# Refining a nanobody against an OmpA family protein

The target was an OmpA family protein from Myxococcia: MNRVIRLGVLMLSFMAMNAACAAQGGPDEPEAPGSKNVYFDSAKYEPRGGEDYFELGRVAELMQHDESLHVLVVGHTDSVGSVESNRELAFKRASEIERILNDAVPAARPRTKVAFHGEERPTETNSTKEGRAKNRRVELYFYYLNEGEDEQAKLQSEFNGKLEFRANASASFGG

The starting nanobody, numbered sequentially along its chain, was: DVQLQASGGGSVQAGGSLRLSCVASQNLSKFYVVGWYRQVPGSQRERVALIFNNFINYAGSVEGRFTISRDNAKNSIYLQMNNLKPEDSAVYYCRAGDRDDYWGQGTQVTVSS

The two are predicted to dock like this:
Amino acid sequence: MNRVIRLGVLMLSFMAMNAACAAQGGPDEPEAPGSKNVYFDSAKYEPRGGEDYFELGRVAELMQHDESLHVLVVGHTDSVGSVESNRELAFKRASEIERILNDAVPAARPRTKVAFHGEERPTETNSTKEGRAKNRRVELYFYYLNEGEDEQAKLQSEFNGKLEFRANASASFGG
Amino acid sequence: DVQLQASGGGSVQAGGSLRLSCVASQNLSKFYVVGWYRQVPGSQRERVALIFNNFINYAGSVEGRFTISRDNAKNSIYLQMNNLKPEDSAVYYCRAGDRDDYWGQGTQVTVSS
Repeated sequence: MNRVIRLGVLMLSFMAMNAACAAQGGPDEPEAPGSKNVYFDSAKYEPRGGEDYFELGRVAELMQHDESLHVLVVGHTDSVGSVESNRELAFKRASEIERILNDAVPAARPRTKVAFHGEERPTETNSTKEGRAKNRRVELYFYYLNEGEDEQAKLQSEFNGKLEFRANASASFGG
Repeated sequence: DVQLQASGGGSVQAGGSLRLSCVASQNLSKFYVVGWYRQVPGSQRERVALIFNNFINYAGSVEGRFTISRDNAKNSIYLQMNNLKPEDSAVYYCRAGDRDDYWGQGTQVTVSS
């Protein structure tokens, strides 16, 4: 409990303090890359296969070559199973993607944030096998932080305040 | 600009082995991801195996029979294919990626019954 809370608070404080090196605000800001998706088989938290790993390779390259780039890693599931077990699975998926990226690019660790929605944000119908497969995903959102910008407030605004972050998930699911 | 040159294909009887090679014209170590894909006429290319940094991933149909490796000193990517089956018959393409995506020209593998 204390390790998770301290890491979460330290990560947020450290990232907020270091974000001031980014470009100044306004219309001259560099535009962040478009979001990416990584997919999973039912009940699995390892990436499904080859194209997903190739996408992670491209993400790792982006993070390595742009030290100002941040990534939000958001876990999702389909609707099969309980809401609580799907929150845990979504967290495991996002955490696995974070681990893969940080192993490849250790310098990206302070610029990587983990969150999840579980089954609450489908992009396709859960009524078909195809729709469920598209919902079993991790979304990777890229962003820059302006000088003095509150990272958590920015992310909650972009996700309408429904985002659950790792610090809360770690306390709930255990170690 | 990077060129990938695939080789090592050929005809073999079922149960046999082949080793594919792919030589890069530039330093292979700069690529985050390398891999092998295959294509049967009329189908999309499918992943066979890849190396992403320190992760190796195989298609389920080849796991346990095929081994991907890379040798950065020789600028080469390899695919050792054992216990070959007729359904492994395809054109095999190597792939290498960083910011750009490079493909080899392909090498034909034909497995007869």

All structures and outcomes described here were predicted computationally, not measured by experiment.

## 1. Position 97

The first swap put leucine in place of Gly97 in the nanobody's CDR3. The starting design had no reliable pose, so the glycine had no known contacts. The calculation disfavored the swap. The variant did not dock convincingly either, leaving no contacts to explain the result, and the starting design remained the parent.

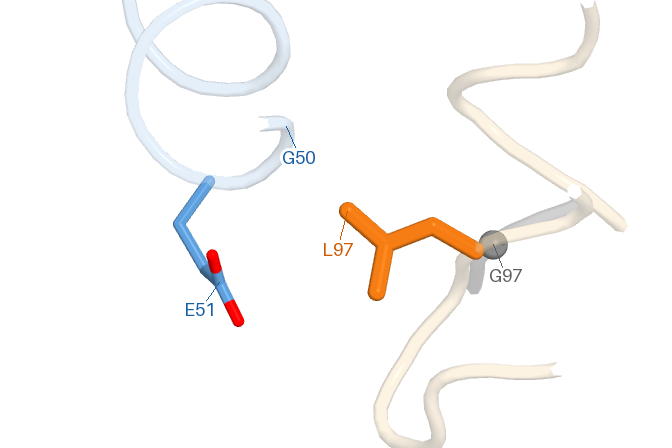
Leucine in place of Gly97 near target Gly50 and Glu51, superimposed with the old side chain in gray, the new in orange and target residues in blue. Dashes in these pictures mark polar contacts in a single prediction; some don't hold up in repeat predictions, and the text doesn't count them.

## 2. Positions 57 and 97

This step combined tyrosine in place of Asn57 in CDR2 with aspartate in place of Gly97, neither of which had defined contacts. The pair scored below the parent and was dropped. The binding mode remained unresolved, and neither swap could be blamed individually.

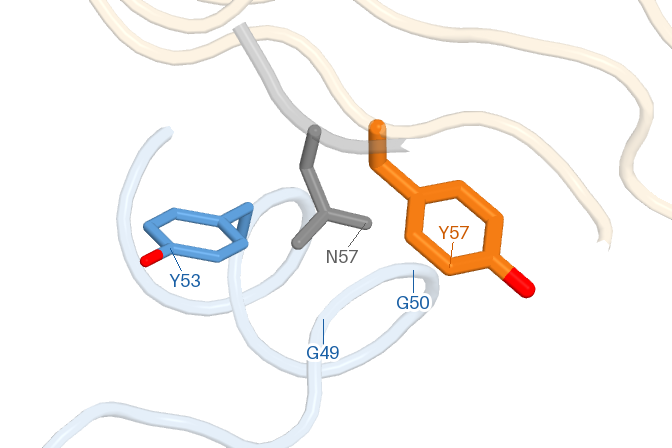
Tyrosine in place of Asn57, with target Gly49, Gly50 and Tyr53.

## 3. Position 99

Next came tyrosine in place of Arg99, a CDR3 residue with no established partner. The modelled interface improved, and this variant became the parent. A credible pose emerged, with Tyr99 against the target's Glu61 and Leu62. An aromatic ring probably covered these helical residues better than a flexible, charged arginine could.

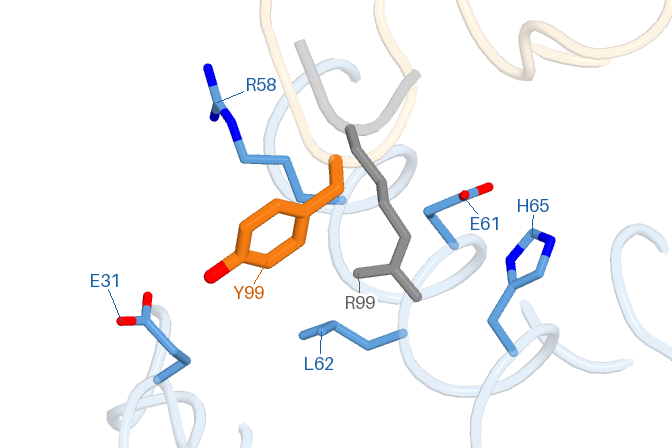
Tyrosine in place of Arg99, with target Arg58, Glu61, Leu62 and His65.

## 4. Position 33

Alanine was tried in place of Val33 in CDR1, which had rested on the target's Tyr53 and Phe54. Predicted affinity was higher, and the swap was kept. Ala33 touched only Phe54, but the nanobody gained hydrogen bonds from Tyr32 to target Gln64 and from the Asp98 backbone to target Arg58. The smaller side chain may have let the loops settle closer.

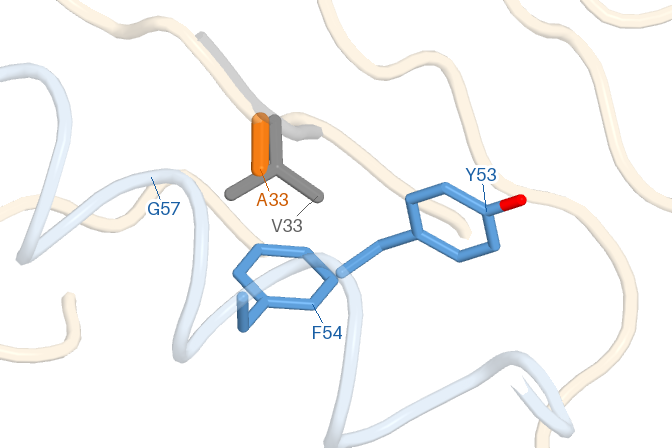
Alanine in place of Val33, with target Tyr53, Phe54 and Gly57.

## 5. Positions 52 and 53

CDR2 received leucine in place of Phe52 and aspartate in place of Asn53. The phenylalanine had contacted the target's Tyr53, Leu56, Gly57, Ile100 and Ala104, and the asparagine had touched Ala104. The variant scored far below the parent and lost its defined pose. Removing a ring from this hydrophobic patch or adding a charge beside it could each have been responsible.

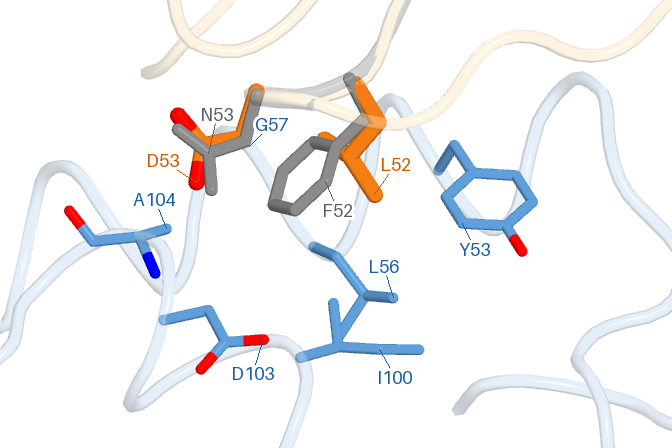
Leucine in place of Phe52 and aspartate in place of Asn53, superimposed near target Tyr53, Leu56, Ile100, Asp103 and Ala104.

## 6. Position 52

Here the only swap was methionine in place of Phe52, the ring on that hydrophobic patch. It was predicted to diminish binding sharply, and no dependable pose remained. Since methionine is also hydrophobic, the site seemed to need the flat, rigid shape of the ring.

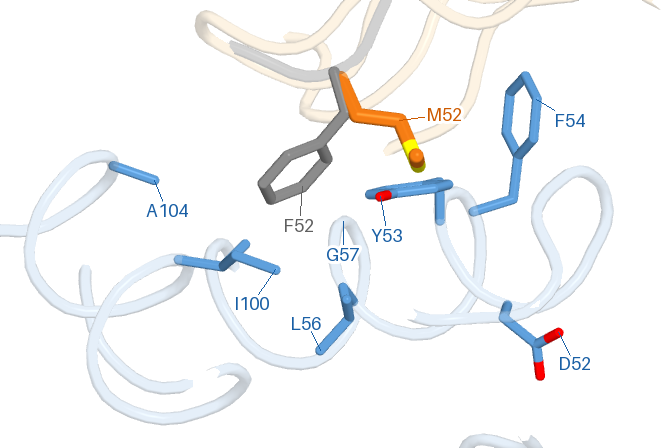
Methionine in place of Phe52, superimposed near target Tyr53, Leu56, Gly57, Ile100 and Ala104.

## 7. Position 54

This step put lysine in place of Asn54, a CDR2 residue without a lasting target contact. Predicted affinity was essentially unchanged, so the parent stayed. Lys54 did form a salt bridge with target Asp103, but an exposed ion pair often barely repays the cost of displacing water.

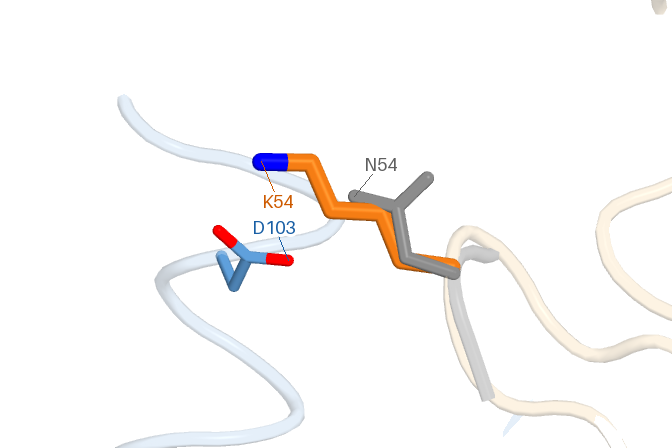
Lysine in place of Asn54, with target Asp103.

## 8. Position 31

CDR1 was given alanine in place of Phe31, which had no consistent hold on the target. The variant scored level with the parent and was not adopted. Ala31 found no partner either, although the pose shifted and the Asp98 backbone lost its bond to target Arg58. This ring apparently contributed little.

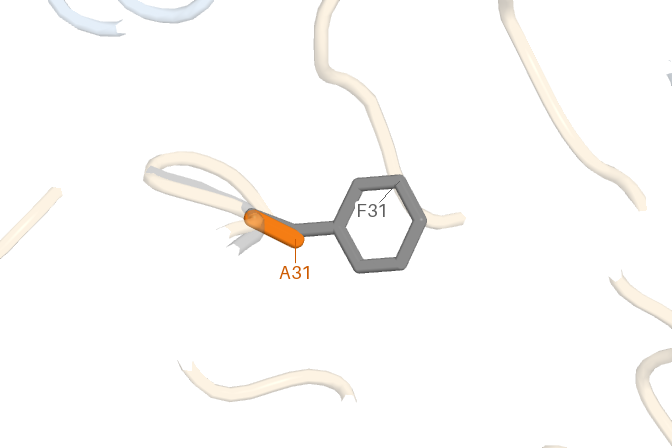
Alanine in place of Phe31, superimposed, with no target residue close enough to show.

## 9. Position 101

Serine went in place of Asp101 in CDR3, which had formed a salt bridge with target Arg58. The modelled interface deteriorated, and aspartate was retained. Ser101 still hydrogen-bonded to Arg58, while the nanobody's Arg47 and Asn57 gained contacts with target Gly49 and Tyr53, respectively, and its Tyr32 lost the bond to Gln64. A neutral hydroxyl was probably a poor substitute for the charge pairing.

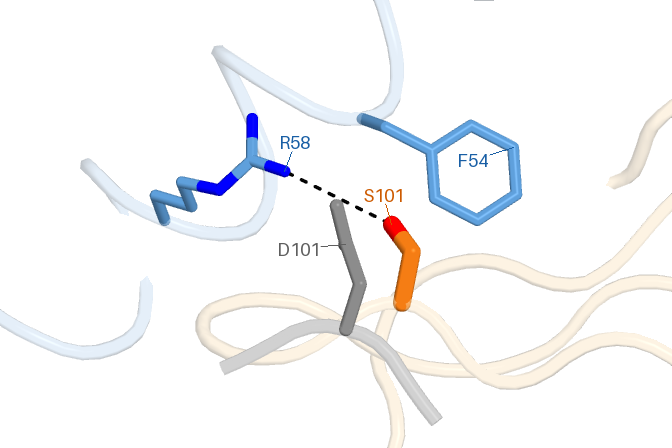
Serine in place of Asp101, with target Phe54 and Arg58.

## 10. Position 97

The next swap was tyrosine in place of Gly97, which in the parent just grazed target Phe54. The calculation strongly disfavored it, and the variant no longer docked reliably. There was probably too little room here for a bulky side chain, or the loop needed glycine's flexibility.

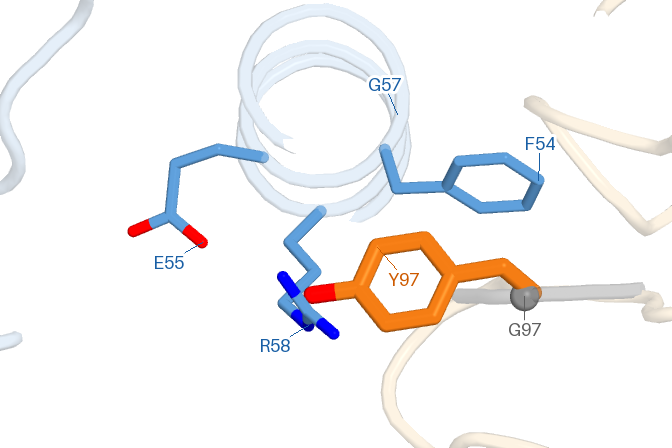
Tyrosine in place of Gly97, superimposed near target Phe54, Glu55, Gly57 and Arg58.

## 11. Positions 97 and 99

Valine in place of Gly97 was paired with phenylalanine in place of Tyr99. The glycine had brushed target Phe54, and the tyrosine had lain on Glu61 and Leu62. Predicted affinity was lower, and both swaps were discarded. Val97 met target Phe54 and Arg58, and Phe99 added His65 to the tyrosine's partners, but the Asp98 backbone bond to Arg58 disappeared. The added contacts may have come at the price of a displaced loop.

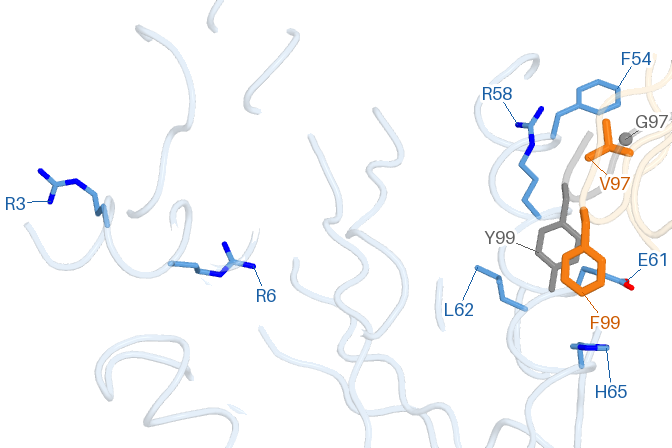
Valine in place of Gly97 and phenylalanine in place of Tyr99, with target Phe54, Arg58, Glu61, Leu62 and His65.

## 12. Positions 53 and 99

This step joined serine in place of Asn53, which had touched target Ala104, with phenylalanine in place of Tyr99, which had covered Glu61 and Leu62. The calculation showed no clear preference, so the parent stood. Ser53 and Phe99 kept those contacts, Phe99 also reached Arg58, and the nanobody's Phe55 left target Tyr53. The tyrosine hydroxyl thus seemed dispensable, hinting that valine had been the liability in step 11.

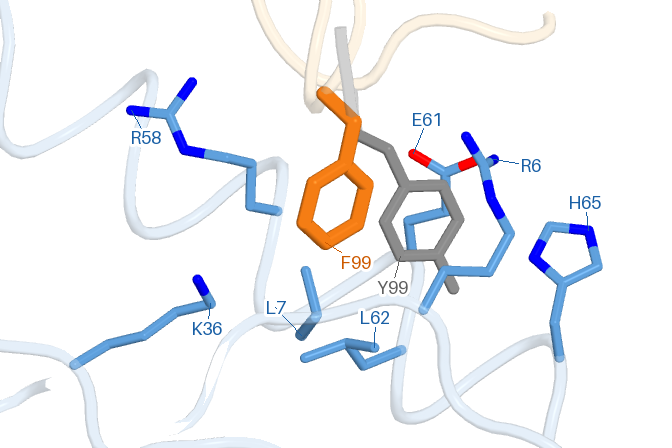
Phenylalanine in place of Tyr99, with target Arg58, Glu61, Leu62 and His65.

## 13. Positions 52 and 96

Leucine was introduced both in place of Phe52, on the hydrophobic patch, and in place of Ala96, a CDR3 residue in slight contact with target Phe54. The variant scored far below the parent, with no trustworthy pose. This matched the earlier losses of the Phe52 ring, so the effect of Leu96 itself remained unknown.

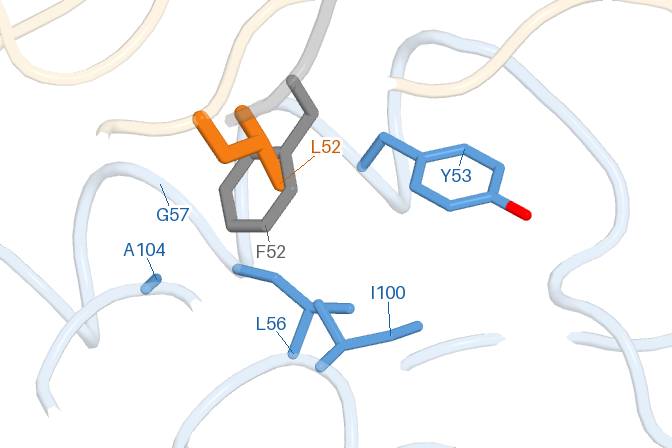
Leucine in place of Phe52, superimposed near target Tyr53, Leu56, Gly57, Ile100 and Ala104.

## 14. Positions 55 and 100

The swaps were valine in place of Phe55 in CDR2 and asparagine in place of Asp100 in CDR3. The phenylalanine had leaned on target Tyr53, while the aspartate had no regular partner. Together they were predicted to boost binding, and both entered the parent. Val55 still touched Tyr53, Asn100 remained free, and the nanobody's Tyr32 lost its bond to target Gln64. These contacts did not explain the gain, and neither swap could be credited alone.

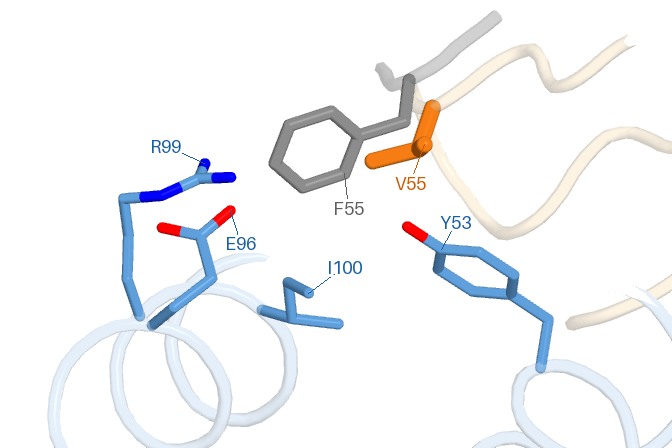
Valine in place of Phe55, with target Tyr53, Glu96, Arg99 and Ile100.

## 15. Position 98

Serine was tested in place of Asp98, whose backbone had hydrogen-bonded to target Arg58. The calculation favored the swap, and it was carried forward. Ser98 made a backbone-to-backbone bond with Arg58 and both touched and hydrogen-bonded to target Glu61, which also gained a bond from the Tyr99 backbone. A small hydroxyl likely suited this glutamate better than a second negative charge had.

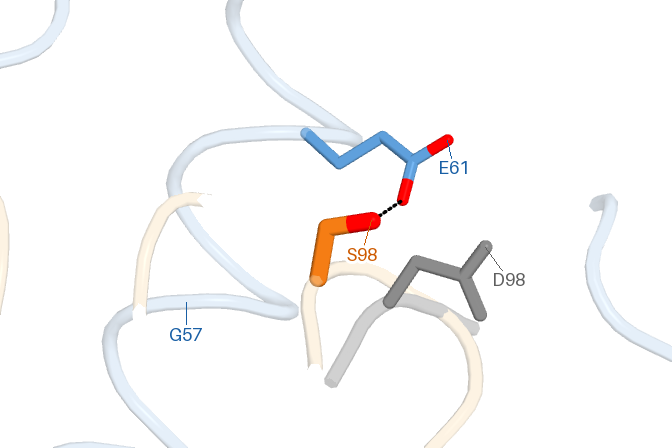
Serine in place of Asp98, with target Gly57 and Glu61.

## 16. Position 95

This step put leucine in place of Arg95 in CDR3. The arginine had formed a salt bridge with target Glu51 and rested on Phe54, though it lay near the similarly charged Arg58. The modelled interface deteriorated severely, and no convincing pose survived. The salt bridge and packing apparently outweighed any repulsion, and Arg95 stayed.

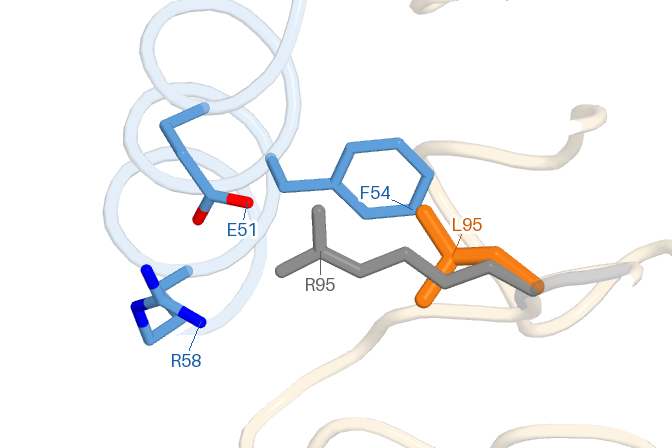
Leucine in place of Arg95, superimposed near target Glu51, Phe54 and Arg58.

## What this target wants from a binder

The best design came from step 15 and carried Ala33, Val55, Ser98, Tyr99 and Asn100. It scored far above the start and had a confidently predicted interface.

Its sequence was: DVQLQASGGGSVQAGGSLRLSCVASQNLSKFYAVGWYRQVPGSQRERVALIFNNVINYAGSVEGRFTISRDNAKNSIYLQMNNLKPEDSAVYYCRAGSYNDYWGQGTQVTVSS

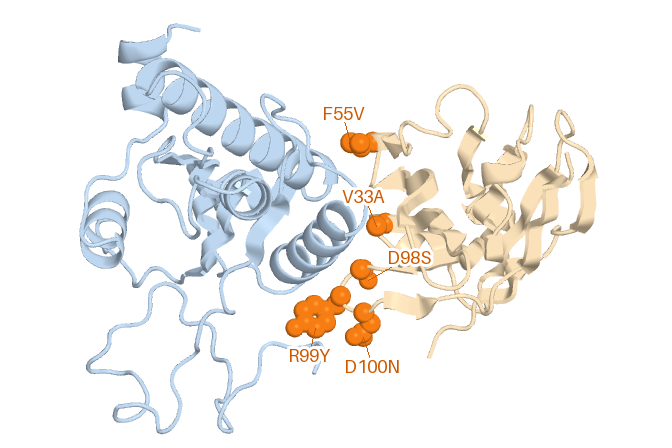
The final complex, with the target in pale blue, the nanobody in pale orange and the changed side chains as orange spheres.

The predictions favored a binder that covered the target's helical surface with a few well-fitted side chains. The nanobody's Phe52 supplied a ring for the patch around target Tyr53, Leu56, Gly57, Ile100 and Ala104, and an aromatic residue at position 99 covered Glu61 and Leu62. Target Phe54 was surrounded by the nanobody's Ala33, Tyr37, Leu50 and Arg95.

The preferred polar partners were the nanobody's Arg95 for target Glu51, Asp101 for Arg58, and a small, neutral Ser98 for Glu61. Small residues also fared best at positions 33 and 97.

The calculations argued against giving up the Phe52 ring, enlarging Gly97 or neutralizing Arg95 or Asp101. Extra contacts alone, including a salt bridge to target Asp103, did not ensure higher predicted affinity.